Substitutions in a minibinder against a Nonomuraea DUF4180 protein

The target is a DUF4180 domain-containing protein from Nonomuraea.

Target sequence: MDAVYVYEEDGEPLRGADDALDLIAAAWAAGAAWVAVPAHRLHDDFFRLHTGVAGEMAQKFVNYRRGLAIVGDVSRHAVAGSAFQAWVHESNRGSHLWFVDDLPGLAARLVPAGGGEAGTQASSR

Starting binder sequence: GIPLSPEPLTEEEVRLIYEVIARFVRRFPEAEKGLRFYVEALERGEGVSPLQFRLLYVELMEELAQ

The predicted pose of the binder on its target:
Amino acid sequence: MDAVYVYEEDGEPLRGADDALDLIAAAWAAGAAWVAVPAHRLHDDFFRLHTGVAGEMAQKFVNYRRGLAIVGDVSRHAVAGSAFQAWVHESNRGSHLWFVDDLPGLAARLVPAGGGEAGTQASSR
Amino acid sequence: GIPLSPEPLTEEEVRLIYEVIARFVRRFPEAEKGLRFYVEALERGEGVSPLQFRLLYVELMEELAQ
Repeated sequence: MDAVYVYEEDGEPLRGADDALDLIAAAWAAGAAWVAVPAHRLHDDFFRLHTGVAGEMAQKFVNYRRGLAIVGDVSRHAVAGSAFQAWVHESNRGSHLWFVDDLPGLAARLVPAGGGEAGTQASSR
Repeated sequence: GIPLSPEPLTEEEVRLIYEVIARFVRRFPEAEKGLRFYVEALERGEGVSPLQFRLLYVELMEELAQ
């Protein structure tokens, strides 16, 4: 039982709401609540807030109650102190869009607080 | 500028966000499609948080300054 659908390393760049819907459908078919997408699969427009790409994609995941995890190094897309870096930090405080370094890091964030317990409310806090 | 805060947008901040969007689209007309997402979210009052609008404002101002 994996809560995560890991998307393919190769393919066309993902760049909008239609791509988000395809990911959500694949996660649904796989019984997963989260989709992990390698950062290099995203079109560069994802990393520029004004394009709306990240916002539109994130909104679809919220609407369909799925999580989206961007996996890998995103530092080349954001100058230190940039608006996108701040958005990454804000998103990571939420529950539907995460930026993580690797799949073990994603798995660790999905484990309930308190070190893997009864799986109810996170063995706690 | 606009402070980076999670608090609800003030009326003045809403006006500044609309203004910077309009300025950006005049300079980069192809950006209109993506920025429509944010305009619709402002009109509905949902889908984009106040902090996210403030971050958008910062990005647009930085791009316009270049």

Every structure and every change in binding described here is computed, and none has been measured.

1. If p.Leu35Ala were the only difference from the starting binder, our baseline, would binding remain the same? No, it is predicted to decrease. Leu35, in the binder's second helix, rests against target His50, whereas alanine has no lasting contact with the target. Binder Tyr38 picks up a contact with target Gly52, but that apparently does not make up for the lost packing around the histidine ring. Leucine stays.

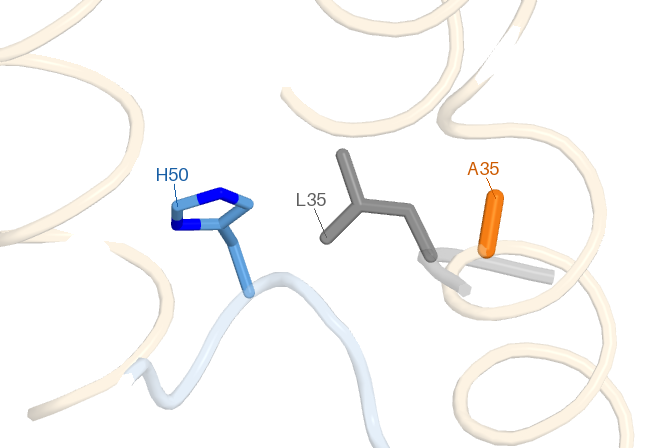
The p.Leu35Ala substitution beside target His50, with the old side chain in gray, the new one in orange and the target in blue. In every panel, a dashed line is a polar contact in that particular model; the text counts only contacts that most of the models share.

2. Please excuse the basic question, but what does p.Leu55Tyr + p.Glu59Met do to affinity? It sharply reduces predicted affinity, and the pair is dropped. In the binder's third helix, Leu55 lies against target Ala83, Ala86 and Trp87. Binder Glu59 touches target Arg48 and Leu49, and hydrogen-bonds to the backbone of Leu49 and His50 and to the His50 side chain. The variant cannot be placed reliably on the target. Methionine cannot reproduce those bonds and tyrosine may be too bulky, but their effects are not separated here.

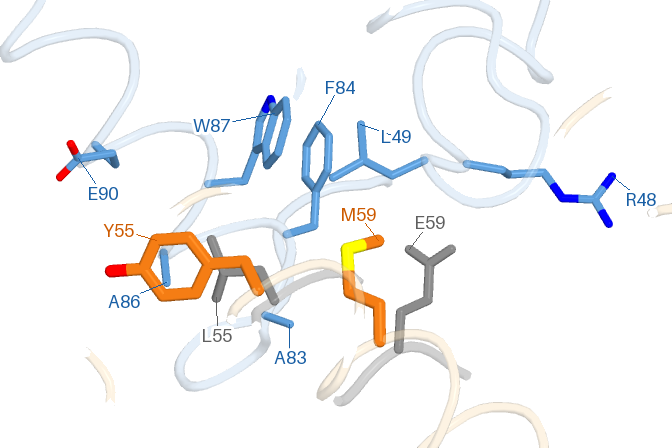
The p.Leu55Tyr + p.Glu59Met substitutions, with target residues including Arg48, Leu49, Ala83 and Trp87.

3. How about p.Gln52Arg + p.Leu60Gln: good idea or bad idea for binding? Predicted binding drops steeply, so the baseline stands. Both positions are in the binder's third helix, where Gln52 meets target Trp87 and Leu60 meets target His50. No dependable bound arrangement emerges for the variant. A longer, charged side chain beside the tryptophan could be responsible, as could a polar one replacing leucine beside the histidine.

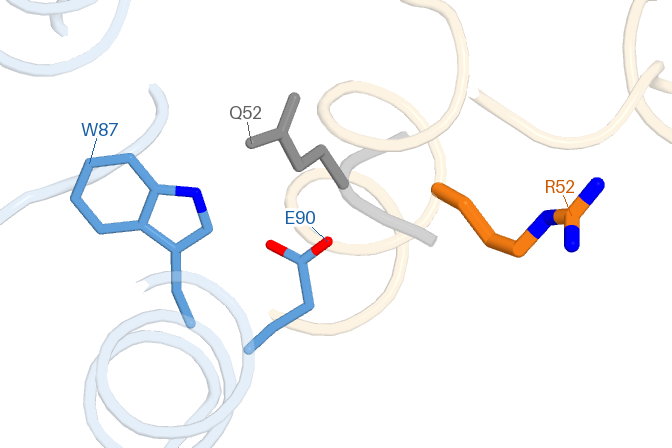
The p.Gln52Arg substitution near target Trp87 and Glu90, with the variant laid onto the earlier design's pose.

4. Is it correct to say that the p.Tyr38Asn variant outperforms the baseline in binding? No, it is predicted to underperform and is set aside. Tyr38, in the binder's second helix, sits against target Leu49 and His50 and hydrogen-bonds to the Leu49 backbone. With asparagine, the binder's placement is uncertain. Asparagine can form hydrogen bonds too, but it probably lacks the reach and broad nonpolar face that suit an aromatic ring to this spot.

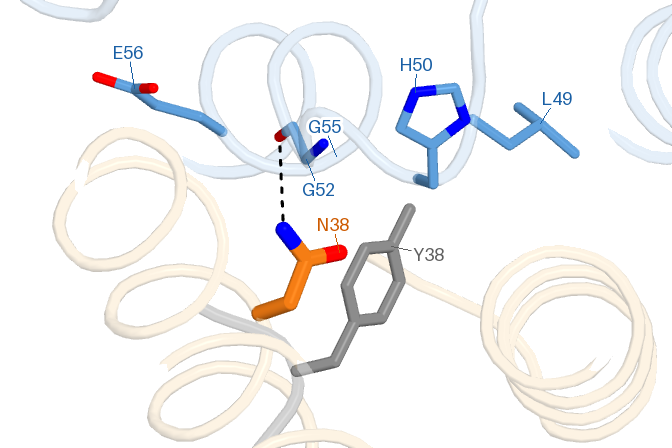
The p.Tyr38Asn substitution with target Leu49, His50, Gly52, Gly55 and Glu56.

5. If p.Leu56Ala were the only difference from the baseline, would binding remain the same? No, a large decrease is predicted, and leucine is retained. From the binder's third helix, Leu56 presses against target Leu49 and His50. The alanine variant yields no trustworthy model of the complex, but a likely explanation is that the shorter side chain leaves a gap against the very stretch of target that several other binder residues grip.

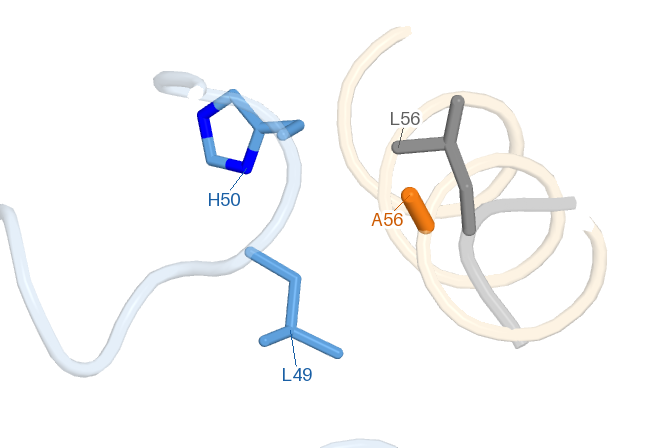
The p.Leu56Ala substitution beside target Leu49 and His50.

6. What does p.Val58Glu do to affinity for the target? It leaves predicted affinity about where it was, and the baseline is unchanged. Val58, in the binder's third helix, touches target Ala83, while glutamate finds no consistent partner. Binder Tyr38 also loses its contact with target His50. Neither contact seems to matter much, and the new charge may be tolerated because it can face water.

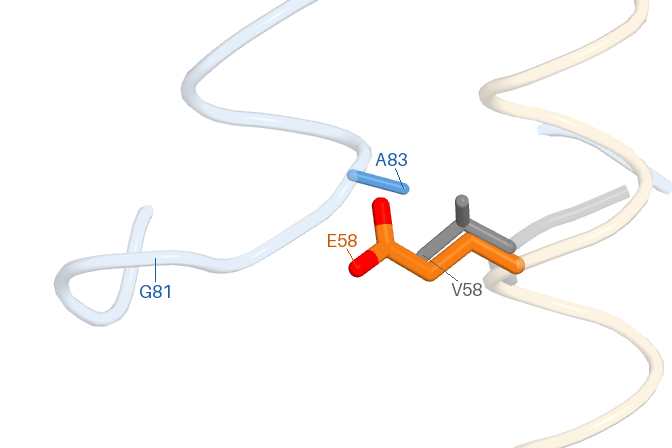
The p.Val58Glu substitution near target Gly81 and Ala83.

7. And p.Val58Thr + p.Glu59Leu: good idea or bad idea for binding? Modelled binding falls a long way, and neither substitution is kept. Threonine adds a hydroxyl where valine meets target Ala83, and leucine removes the carboxylate that bonds to target Leu49 and His50. How the variant would sit is unresolved. Since binder position 58 tolerates a change in round 6, losing Glu59 is the likelier cause, although this round does not isolate it.

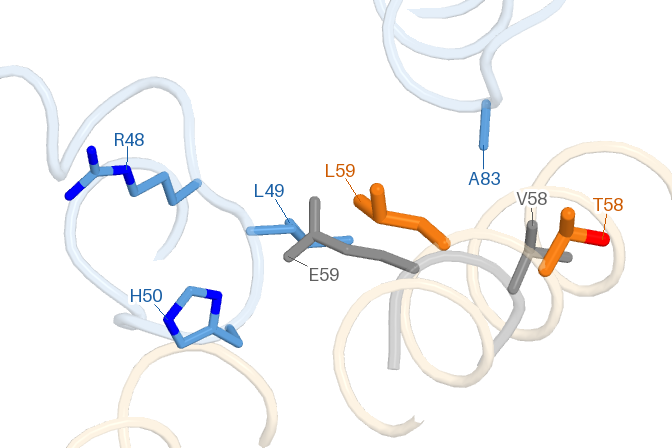
The p.Val58Thr + p.Glu59Leu substitutions with target Arg48, Leu49, His50 and Ala83.

8. Is it correct to say that p.Leu55Gln outperforms the baseline? No, it is predicted to bind far less well and is discarded. Binder Leu55 faces a largely nonpolar patch formed by target Ala83, Ala86 and Trp87. The glutamine variant has no well-defined position on the target. Plausibly, its amide would have to shed water to enter this patch without gaining hydrogen bonds in return.

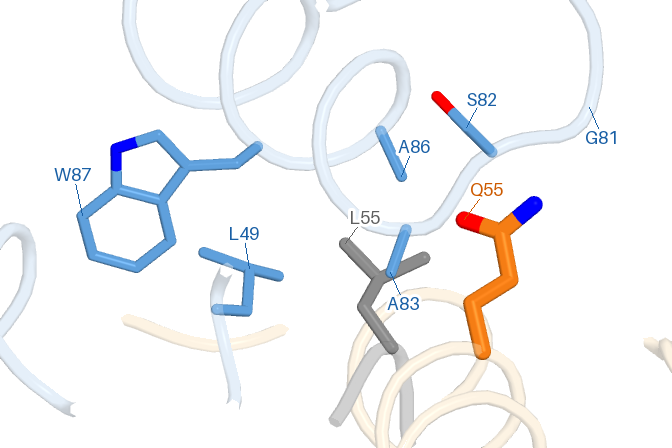
The p.Leu55Gln substitution among target residues including Ala83, Ala86 and Trp87.

9. With p.Glu59Gln as the only difference from the baseline, would binding remain the same? No, it is expected to decrease, so glutamate stays. Glutamine is similar in size, but it is neutral and trades an oxygen that accepts hydrogen bonds for a group that donates them. Its contacts cannot be assigned with confidence. The result suggests that the backbone NH groups of target Leu49 and His50, together with the His50 ring, are better served by a carboxylate.

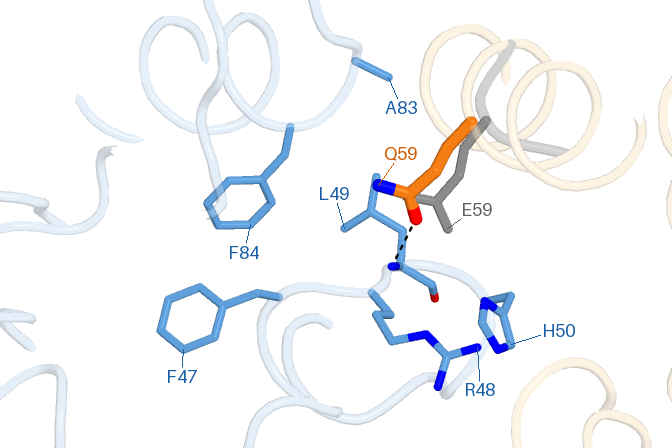
The p.Glu59Gln substitution with target residues including Arg48, Leu49 and His50.

10. Forgive another basic question, but what does p.Leu55Ala do to affinity? It raises predicted affinity, and this variant becomes the baseline. Alanine keeps the contact with target Ala83 and gives up leucine's contacts with Ala86 and Trp87. Elsewhere, binder Leu4 now reaches target Ala86, binder Ser49 hydrogen-bonds to target Glu90, and binder Gln52 leans on that same glutamate. A small nonpolar side chain may let the neighbouring parts of the binder settle against this target helix, without the polarity that glutamine brings in round 8.

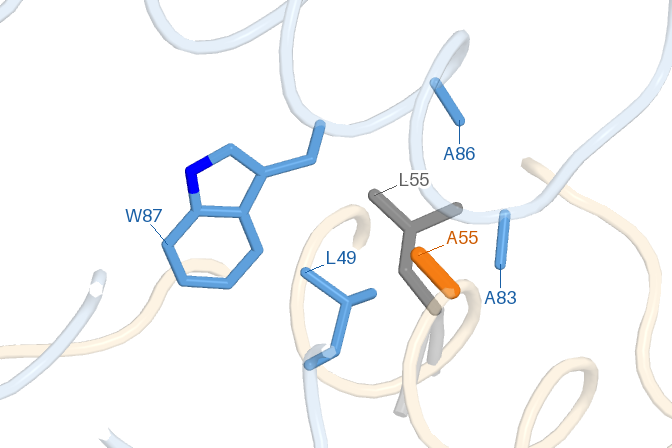
The p.Leu55Ala substitution with target Leu49, Ala83, Ala86 and Trp87.

11. Take p.Phe24His: good idea or bad idea for binding? Predicted binding drops, and phenylalanine remains. Phe24, in the binder's first helix, rests on target His50. Histidine keeps that contact and adds a hydrogen bond to the His50 backbone, but the surrounding contacts shift. Binder Tyr38 moves its packing and backbone hydrogen bond from target Leu49 to Gly55, binder Leu56 loses target His50, and binder Phe37 gains target Gln59. The added bond appears to be worth less than the packing given up.

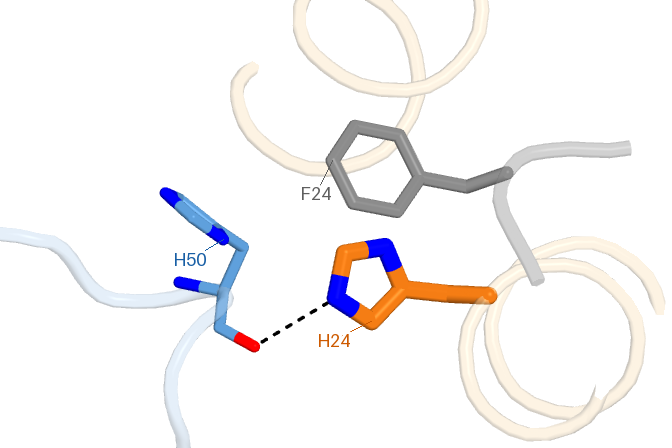
The p.Phe24His substitution beside target His50.

12. Is it correct to say that p.Phe24Leu + p.Leu51Arg outperforms the baseline? No, it falls far short in predicted binding and is not carried forward. The pair removes the aromatic ring beside target His50 and puts arginine where Leu51, in the binder's third helix, touches target Glu90. A salt bridge might seem possible there, but there is no reliable bound structure to support one. Either substitution, or both, could account for the loss.

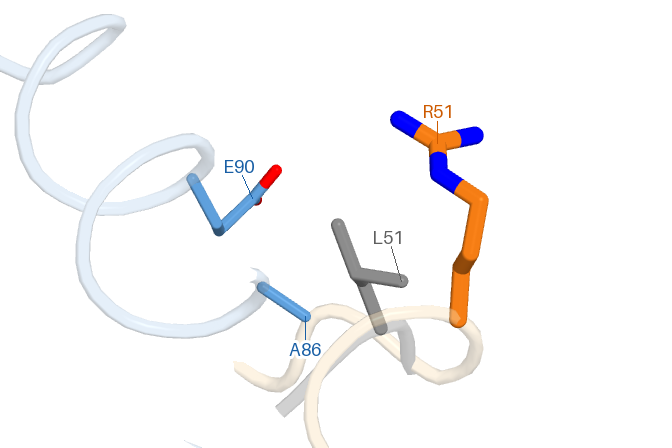
The p.Leu51Arg substitution near target Ala86 and Glu90, with the variant laid onto the earlier design's pose.

13. If p.Tyr38Phe were the only difference from the baseline, would binding remain the same? No, it is predicted to increase, and Phe38 joins Ala55 in the baseline. Removing the hydroxyl ends the hydrogen bond to the backbone of target Leu49, yet the ring still lies against Leu49 and now meets target Trp87. Binder Phe37 also gains a contact with target Gln59. Taken with the asparagine result in round 4, this suggests that nonpolar ring packing matters more here than hydrogen bonding.

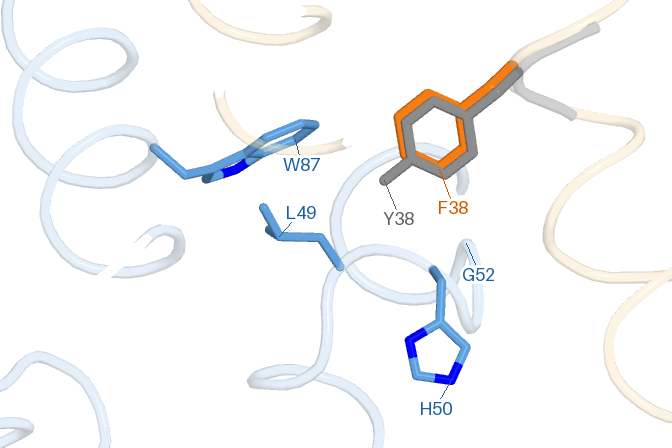
The p.Tyr38Phe substitution with target Leu49, His50, Gly52 and Trp87.

14. May I ask what p.Glu40Arg + p.Leu51Val does to affinity? It raises computed affinity, and both substitutions enter the baseline. Position 40, in the binder's second helix, has no persistent target contact as either glutamate or arginine. At binder position 51, valine touches target Glu90 just as leucine does. The contacts therefore do not explain the gain, and neither the charge reversal nor the smaller side chain can be credited alone.

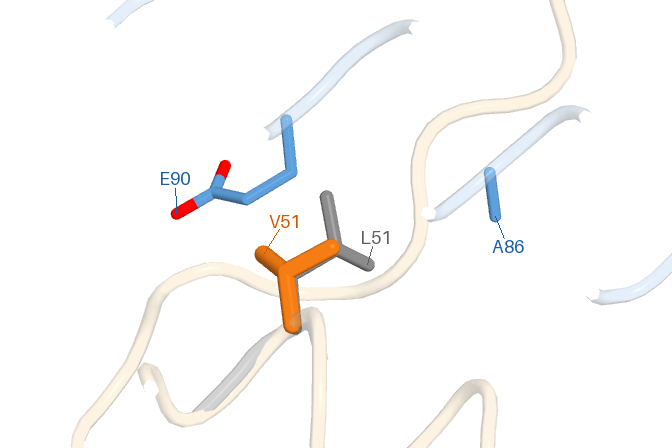
The p.Leu51Val substitution near target Ala86 and Glu90.

15. What about p.Phe24Leu + p.Leu35Lys: good idea or bad idea for binding? Binding is predicted to drop heavily, so the baseline holds. Binder Phe24 and Leu35 both lie against target His50, and with the two replaced, no convincing placement is found. Losing an aromatic face while bringing a positive charge near the histidine may spoil its nonpolar surroundings, though each substitution's share is unknown.

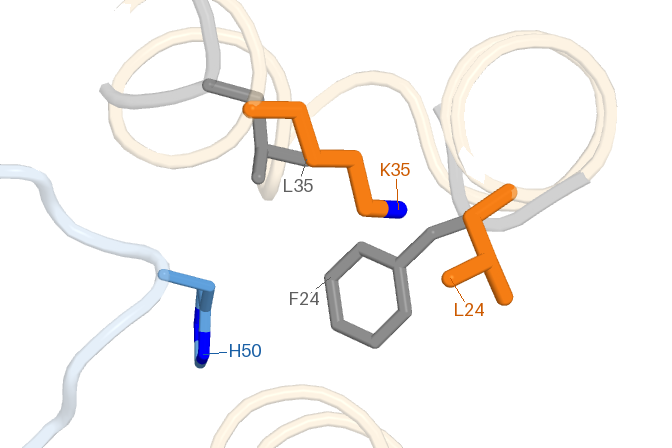
The p.Phe24Leu + p.Leu35Lys substitutions beside target His50, with the variant laid onto the earlier design's pose.

16. Is it correct to say that p.Phe37Tyr outperforms the baseline? No, it is predicted to underperform by a wide margin, and phenylalanine is kept. Phe37, in the binder's second helix, covers target Gly55, Glu56 and Gln59. Tyrosine keeps Gly55 and Gln59, loses Glu56, and reaches target Ala58 and Trp87, with no hydrogen bond to the target seen. The hydroxyl may force a less favorable fit, although the contacts alone do not explain so large a loss.

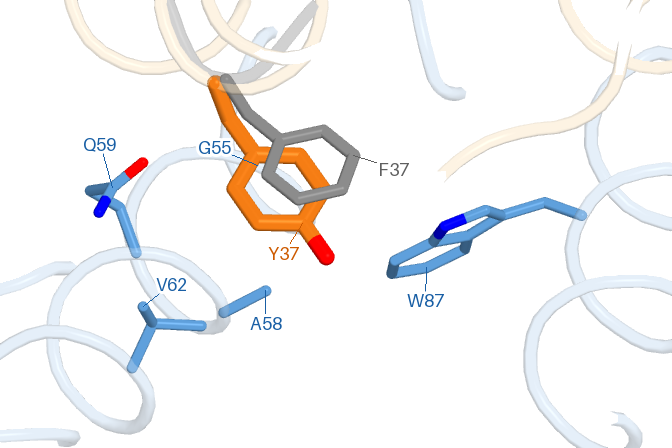
The p.Phe37Tyr substitution with target Gly55, Ala58, Gln59, Val62 and Trp87, with the old binder laid onto the new pose.

The best design overall comes from round 14 and carries p.Tyr38Phe + p.Glu40Arg + p.Leu51Val + p.Leu55Ala. It is predicted to bind far better than the starting design, and its interface is modelled with confidence.

Final binder sequence: GIPLSPEPLTEEEVRLIYEVIARFVRRFPEAEKGLRFFVRALERGEGVSPVQFRALYVELMEELAQ

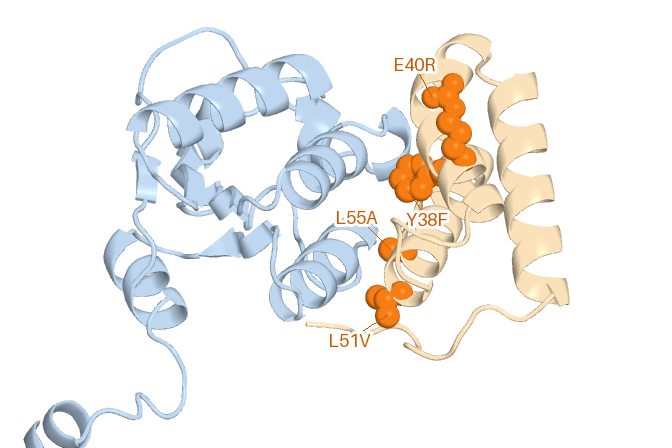
The whole final complex, with the target in pale blue, the binder in pale orange and the side chains that differ from the start as orange spheres.

So what does this target want from a binder? The predictions favor nonpolar packing around target Leu49 and His50, supplied by binder Phe24, Leu35, Phe38, Leu56 and Leu60, with the Glu59 carboxylate providing hydrogen bonds. They prefer phenylalanine to tyrosine both at binder position 37, over target Gly55, Glu56 and Gln59, and at position 38, against target Leu49 and Trp87.

Along the target helix bearing Ala83, Ala86, Trp87 and Glu90, they favor a small nonpolar residue at binder position 55. Binder Ser49, Val51 and Gln52 gather around target Glu90, while binder Ile2 and Leu4 reach target Gly81 and Ala86, respectively. Binder position 58 tolerates glutamate, and Arg40 and Val51 are supported only as a pair.

The predictions argue against trimming binder Leu35 or Leu56 to alanine, replacing Glu59 even with glutamine, or putting more polar side chains at binder positions 24, 37, 38 and 55. An extra hydrogen bond appears to be a poor trade when it disturbs the packing around target Leu49 and His50.